The binder, an antibody Fv, covered a stretch of β-strand, an adjoining loop and the side of a neighbouring helix on its target, a putative redox protein and regulator of disulfide bond formation from Gammaproteobacteria. All structures and binding outcomes described here were computed, not measured.

Target sequence: MSKDNANYDLDARNLRCPLPLLKTKMMLSSMKDREILKVVATDSGSYRDIPAFIKSSVHNLISVIFYEDTHEYEFLIEKKDIDNS

Starting design: VH: DVQLQESGPSLVKPSQTLSLTCSVTGDSVSSGHWSWIRKFPGNRLEYMGYVTSRGSTIYNPSLKSRISITRDTSKNQYYLDLNSVTTEDTATYYCANLNGEYWGQGTLVTVSA VL: DIVLTQSPATLSVTPGNSVSLSCRASQSDNVLIHWYQQKSHESPRLLIKYDKNRDSGIPSRFSGSGSGTDFTLSINSVETEDFGMYFCQQVLGHPRTFGGGTKLEIK

In silico complex, binder last:
Amino acid sequence: MSKDNANYDLDARNLRCPLPLLKTKMMLSSMKDREILKVVATDSGSYRDIPAFIKSSVHNLISVIFYEDTHEYEFLIEKKDIDNS
Amino acid sequence: DVQLQESGPSLVKPSQTLSLTCSVTGDSVSSGHWSWIRKFPGNRLEYMGYVTSRGSTIYNPSLKSRISITRDTSKNQYYLDLNSVTTEDTATYYCANLNGEYWGQGTLVTVSA
Amino acid sequence: DIVLTQSPATLSVTPGNSVSLSCRASQSDNVLIHWYQQKSHESPRLLIKYDKNRDSGIPSRFSGSGSGTDFTLSINSVETEDFGMYFCQQVLGHPRTFGGGTKLEIK
Repeated sequence: MSKDNANYDLDARNLRCPLPLLKTKMMLSSMKDREILKVVATDSGSYRDIPAFIKSSVHNLISVIFYEDTHEYEFLIEKKDIDNS
Repeated sequence: DVQLQESGPSLVKPSQTLSLTCSVTGDSVSSGHWSWIRKFPGNRLEYMGYVTSRGSTIYNPSLKSRISITRDTSKNQYYLDLNSVTTEDTATYYCANLNGEYWGQGTLVTVSA
Repeated sequence: DIVLTQSPATLSVTPGNSVSLSCRASQSDNVLIHWYQQKSHESPRLLIKYDKNRDSGIPSRFSGSGSGTDFTLSINSVETEDFGMYFCQQVLGHPRTFGGGTKLEIK
């Protein structure tokens, strides 16, 4: 409860927009309800675009972390099925 | 259950350093992201900064020259140091995890001559 | 800094009625909103994460919505334990910032 472990990891470092977002969408589409995806990206566009996509979807954004020393953005996302509303 | 508890002085004199400790139980300081937040008289909240699980820090630019957030993973604690305080630093200080799911009870610190 | 303007400053309601609390951001980019409740002599309590996601254990009468610069916390059928202060926080921009709060009080 206090800490989430990811079922899947997507390494999107050194990929440019829109690839980190597209790969995130592809991973989520193949996942089961309530599974957790961790995405790591370095593109600053992903810091805007991935949360915006999740906000407009049925999925849950669990966390967004910026690591200033490595310039990495980390997203934890919970897959939600449409029929779970 | 994760619990956070602030400790430190309730009275600090101007120009001194305000030092607070957050003790964490039910989770490891080394694996989480931990923040300091303060509430001024009049209900204004200010996010002071945080330390990540990797040990990197992010500070509010308004405090950057005066603030230090550190941790001691062997004691499962993290700390706030705020240098050169003035009466405008009088506030209730809270420790919390980054997303605000767990908060300490808060500790009132008064800066007064 | 991203400024969050909460309105109204005070909202009086009779228990059983529904209310909406407003949080307006100074920009549309890099804004994701958490909502907190803080009762007298207590620490803040997280209600809503990332605009719309209720935190664990939060009653379903609380809901979050919004887009662009306008964000709303809705409380359906206010209960007596709901009176207190409500704050919005944006968590994507740097520094993270809070709104000035809305006091929910009994009418």

Residues are numbered sequentially along each chain. Initially, the heavy-chain loops gathered around target I65 and Y67, while the light chain spanned target N60 to V64 and the helix bearing Y47, P51 and K55. Each step edited the baseline, the best design up to that point.

In the first step, heavy-chain H33→S in CDR-H1 left predicted binding about unchanged. The histidine had rested against target I65 and Y67, whereas serine only grazed I65. The ring therefore seemed dispensable, and the baseline retained histidine.

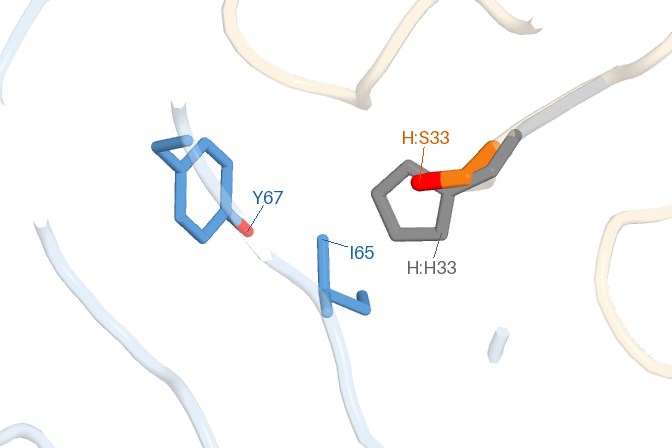
Heavy-chain H33→S beside target I65 and Y67, with the old side chain in gray, the new one in orange and target residues in blue. These views use one predicted model apiece and draw its polar contacts as dashes; some don't hold up in repeat predictions, and the text doesn't count them.

The heavy-chain T52→L substitution in CDR-H2 reduced predicted affinity. Threonine had touched target Y67; leucine reached I65 as well, and light-chain Y50 gained contact with target V64. These added contacts did not explain the decline, and the edit was dropped.

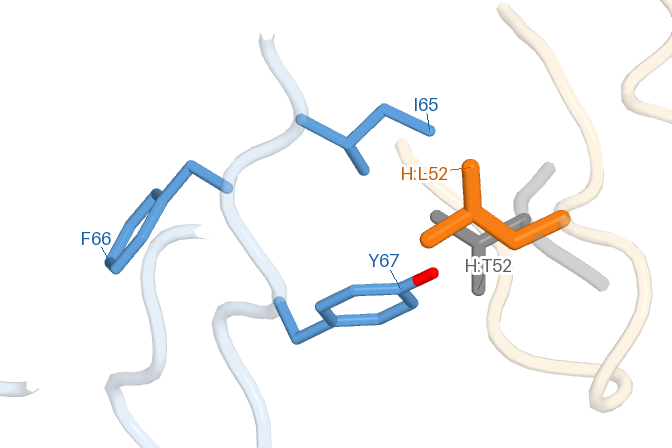
Heavy-chain T52→L with target I65, F66 and Y67.

With heavy-chain S53→D, also in CDR-H2, the modelled complex bound more tightly than the baseline. Serine had scarcely reached target Y67, but aspartate lay against it and formed a hydrogen bond. A carboxylate is a good acceptor for a tyrosine hydroxyl, which plausibly explained the gain. The edit was carried forward.

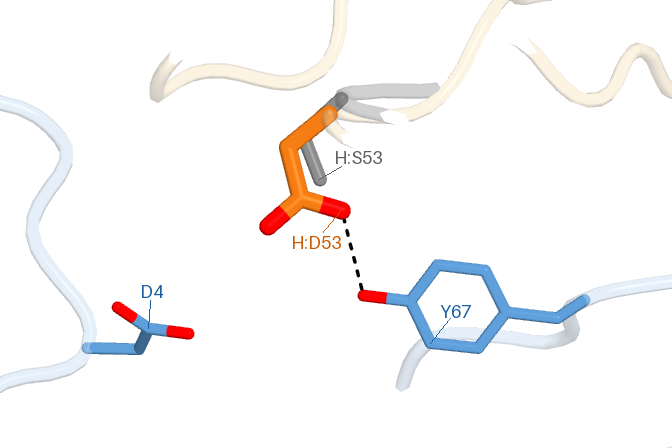
Heavy-chain S53→D with target D4 and Y67.

Together, heavy-chain R54→Y, L98→H and Y102→G made a poorer predicted binder. In CDR-H2, tyrosine preserved the contact with target Y67 but forfeited arginine's salt bridge to E72. In CDR-H3, glycine lost a hydrogen bond to the target M1 backbone, while histidine bonded to the V64 backbone and leaned on I65. The losses may have outweighed the gains, and all three edits were discarded.

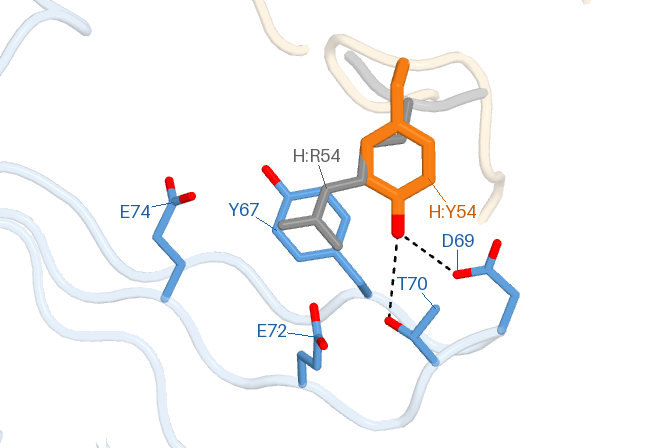
Heavy-chain R54→Y with target Y67, D69, T70, E72 and E74.

Combining heavy-chain S31→Y and D53→Y with light-chain D51→Q sharply reduced predicted affinity. Heavy-chain Y31 gained contact and a backbone hydrogen bond with target K3, but Y53 lost the hydrogen bond to target Y67. Neutral glutamine still touched target K55 but could not reproduce aspartate's salt bridge. Either polar loss could have contributed, and the baseline stood.

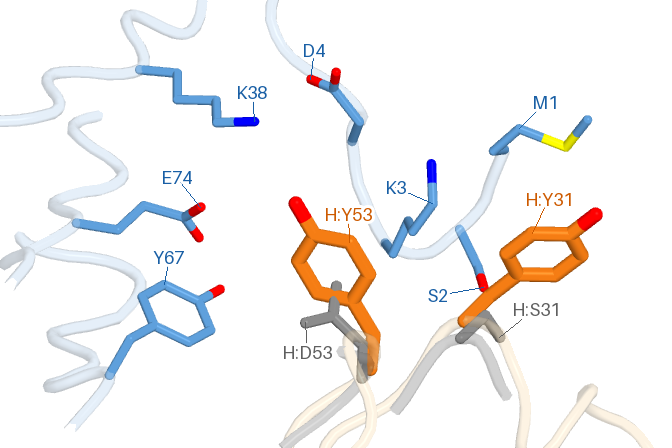
Heavy-chain D53→Y and S31→Y with target M1, S2, K3, D4, K38, Y67 and E74.

The variant carrying heavy-chain G32→D and L98→Y with light-chain H94→L was predicted to bind more tightly. Heavy-chain D32 had no persistent partner, but Y98 settled against target I65, which leucine had only brushed. In CDR-L3, L94 met target F66, where histidine had made no steady contact. Heavy-chain Y50 and T52 also reached I65, and R54 gained a salt bridge to target E74. Better coverage of the hydrophobic strand residues was a plausible cause, although no edit was isolated. All three entered the baseline.

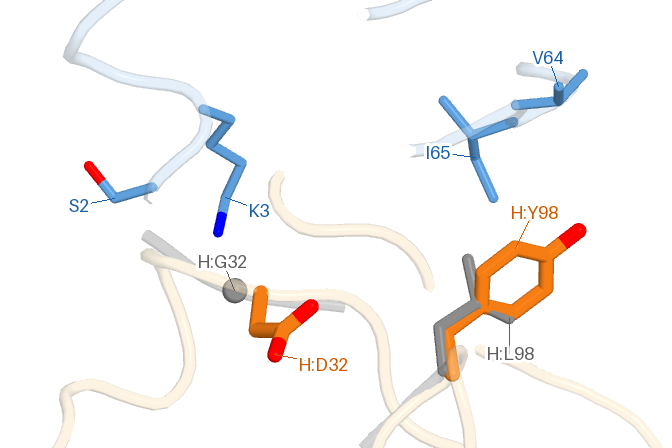
Heavy-chain L98→Y and G32→D with target S2, K3, V64 and I65.

Heavy-chain Y98→L and N99→Q with light-chain Y50→D produced a far poorer predicted binder. The light-chain tyrosine in CDR-L2 had lain across target L61, I62 and S63, a stretch that the short, charged aspartate hardly touched. Heavy-chain L98, Y50 and T52 all loosened or lost their hold on target I65, and Y50 lost its bond to the F66 backbone. New hydrogen bonds, from heavy-chain Q99 to the target I62 backbone and light-chain N53 to target N60, apparently could not compensate. None of the edits was kept.

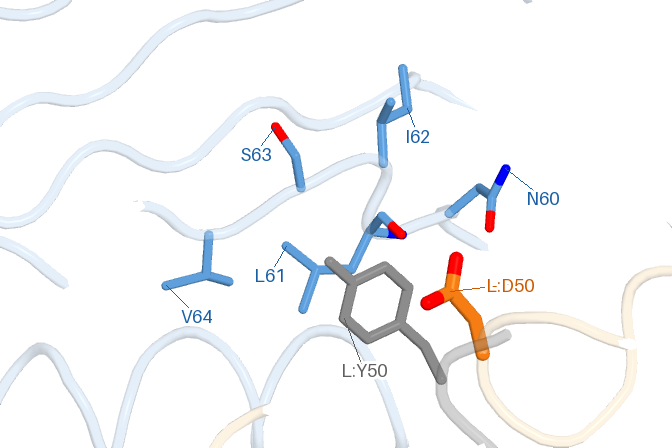
Light-chain Y50→D with target N60, L61, I62, S63 and V64.

The heavy-chain substitutions S31→N, R54→F and Y98→F greatly lowered predicted affinity. N31 gained a backbone hydrogen bond with target K3, and F98 still touched I65. F54 stayed against target Y67, but its uncharged ring could not pair with E72 and E74. The missing salt bridges were the likeliest cause, though this was not tested separately, and the set was rejected.

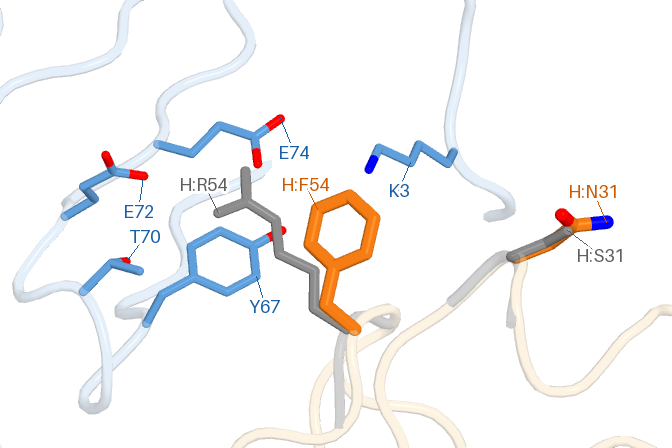
Heavy-chain R54→F and S31→N with target K3, Y67, T70, E72 and E74.

With heavy-chain N99→H, the complex was predicted to bind about as tightly as the baseline. Asparagine had skimmed target I62 and S63, and histidine skimmed only S63. Light-chain K52 lost a hydrogen bond to the target K55 backbone at no evident cost. Asparagine was retained.

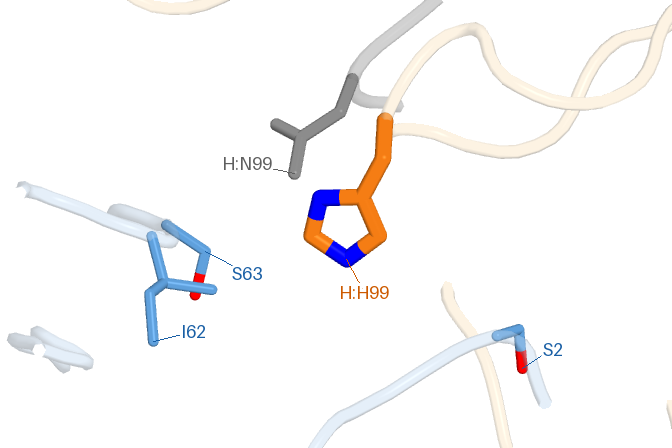
Heavy-chain N99→H with target S2, I62 and S63.

Heavy-chain S31→A yielded an equivalent predicted binder. Both residues made only glancing contact with target K3, suggesting that the serine hydroxyl contributed little. The baseline was unchanged.

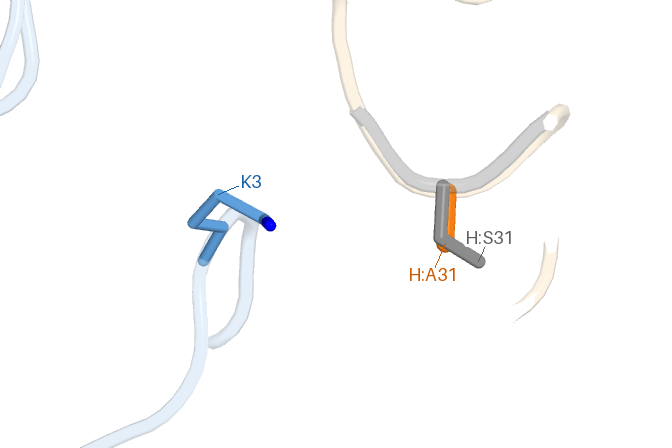
Heavy-chain S31→A with target K3.

The heavy-chain I58→S substitution in CDR-H2 enhanced predicted affinity. Isoleucine had pressed against target F66 and E68; serine gave up F66 but hydrogen-bonded to E68. A small hydroxyl probably suited this acidic loop residue better than a branched hydrocarbon did, and the edit joined the baseline.

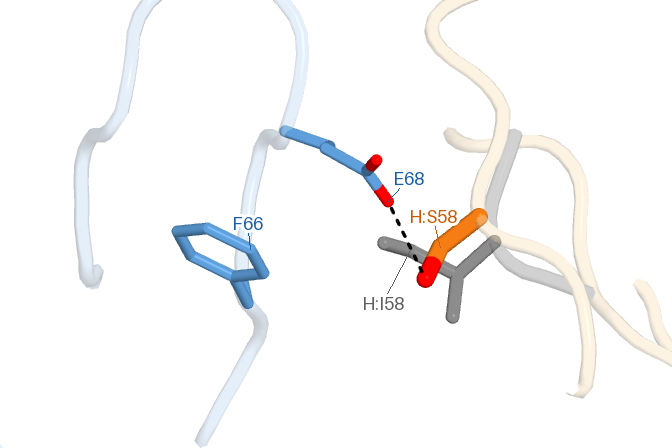
Heavy-chain I58→S with target F66 and E68.

With heavy-chain S56→E and light-chain N30→S and Y50→E, the modelled complex bound far less tightly. Heavy-chain S56 had hydrogen-bonded to target D69; glutamate bonded to the loop backbone but brought its negative charge close to that aspartate. Light-chain E50 retained only target L61 from the stretch tyrosine had covered, while light-chain position 30 remained marginal. Repulsion and lost packing may both have mattered, and the edits were abandoned.

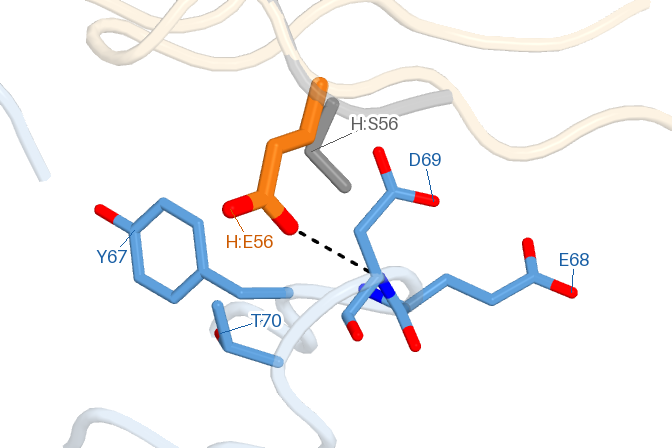
Heavy-chain S56→E with target Y67, E68, D69 and T70.

Heavy-chain N99→H, applied to the newer baseline, gave a comparable predicted binder. Faint contacts with target M1, I62 and S63 narrowed to S63 alone, and light-chain Y50 gained a hydrogen bond to the target V64 backbone. The edit was not adopted.

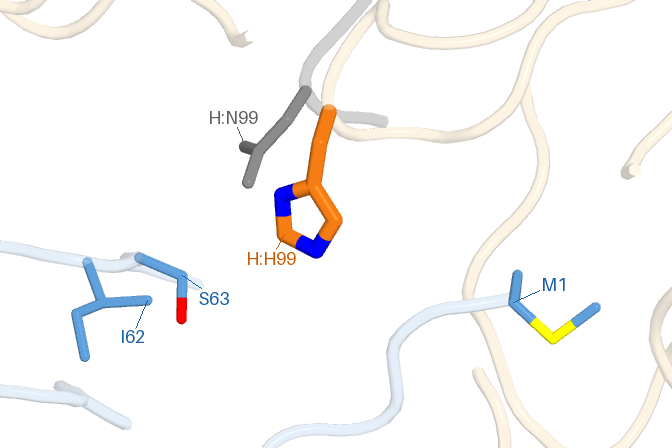
Heavy-chain N99→H with target M1, I62 and S63.

The light-chain V31→L substitution in CDR-L1 was neutral for predicted affinity. Valine had grazed target K55, and leucine bonded to it through its own backbone. Light-chain N30 and L32 gained contact with target A52 and P51, respectively, while light-chain L92 lost target V64. These shifts may have cancelled out, and valine stayed.

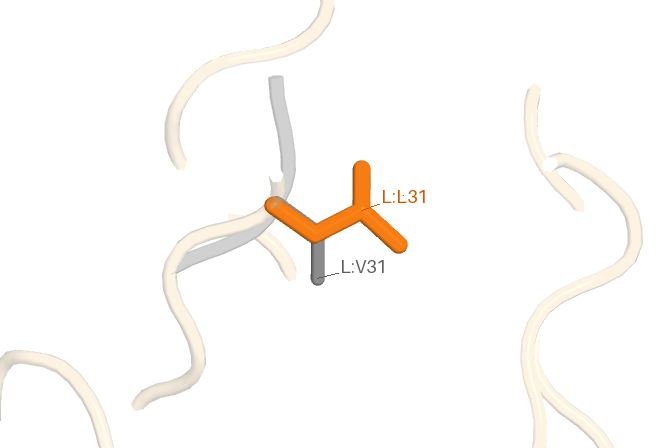
Light-chain V31→L, with no target residue close enough to be drawn.

The heavy-chain N99→D variant was expected to bind about as tightly as the baseline. Aspartate, like asparagine, only brushed target M1 and S63, and light-chain Y50 again bonded to the target V64 backbone. With so little contact, the position seemed tolerant of charge, and the edit was set aside.

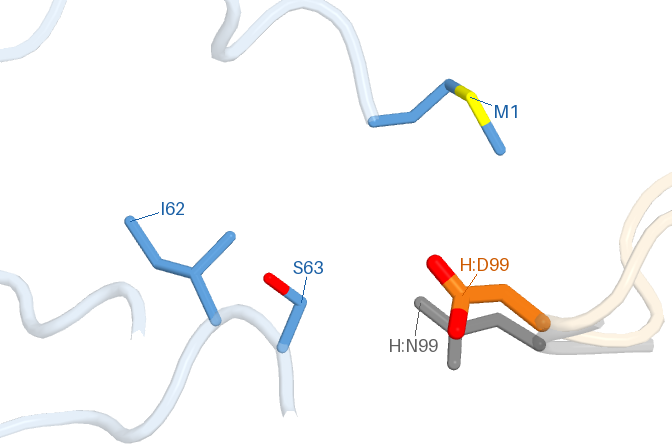
Heavy-chain N99→D with target M1, I62 and S63.

The best design overall carried heavy-chain G32→D, S53→D, I58→S and L98→Y with light-chain H94→L. It was predicted to bind far better than the starting design, through a confidently modelled interface.

Final design: VH: DVQLQESGPSLVKPSQTLSLTCSVTGDSVSSDHWSWIRKFPGNRLEYMGYVTDRGSTSYNPSLKSRISITRDTSKNQYYLDLNSVTTEDTATYYCANYNGEYWGQGTLVTVSA VL: DIVLTQSPATLSVTPGNSVSLSCRASQSDNVLIHWYQQKSHESPRLLIKYDKNRDSGIPSRFSGSGSGTDFTLSINSVETEDFGMYFCQQVLGLPRTFGGGTKLEIK

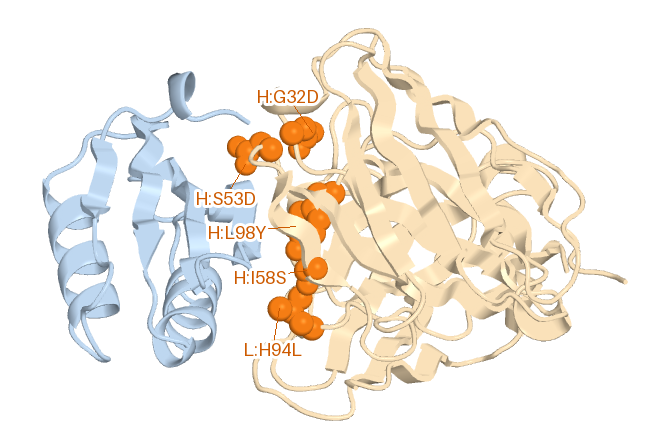
The final complex, with the target in pale blue, the binder in pale orange and side chains differing from the start as orange spheres.

The predictions favored aromatic and aliphatic cover along the target strand: heavy-chain Y50 and Y98 at I65, light-chain L94 at F66 and light-chain Y50 across L61 to S63, with light-chain L92 extending to Y47, P51 and V64. Around this they favored matched polar partners. Single edits supported aspartate at heavy-chain 53 for target Y67 and serine at heavy-chain 58 for target E68. Combined edits suggested keeping heavy-chain R54 for target E72, a small neutral heavy-chain S56 for target D69 and light-chain D51 for target K55. Heavy-chain positions 31, 33 and 99 and light-chain 31 tolerated the single edits tried. The predictions disfavored leucine at heavy-chain 52 and, less certainly because other edits accompanied them, aromatic replacements for heavy-chain D53 or R54 and acidic residues at heavy-chain 56 or light-chain 50.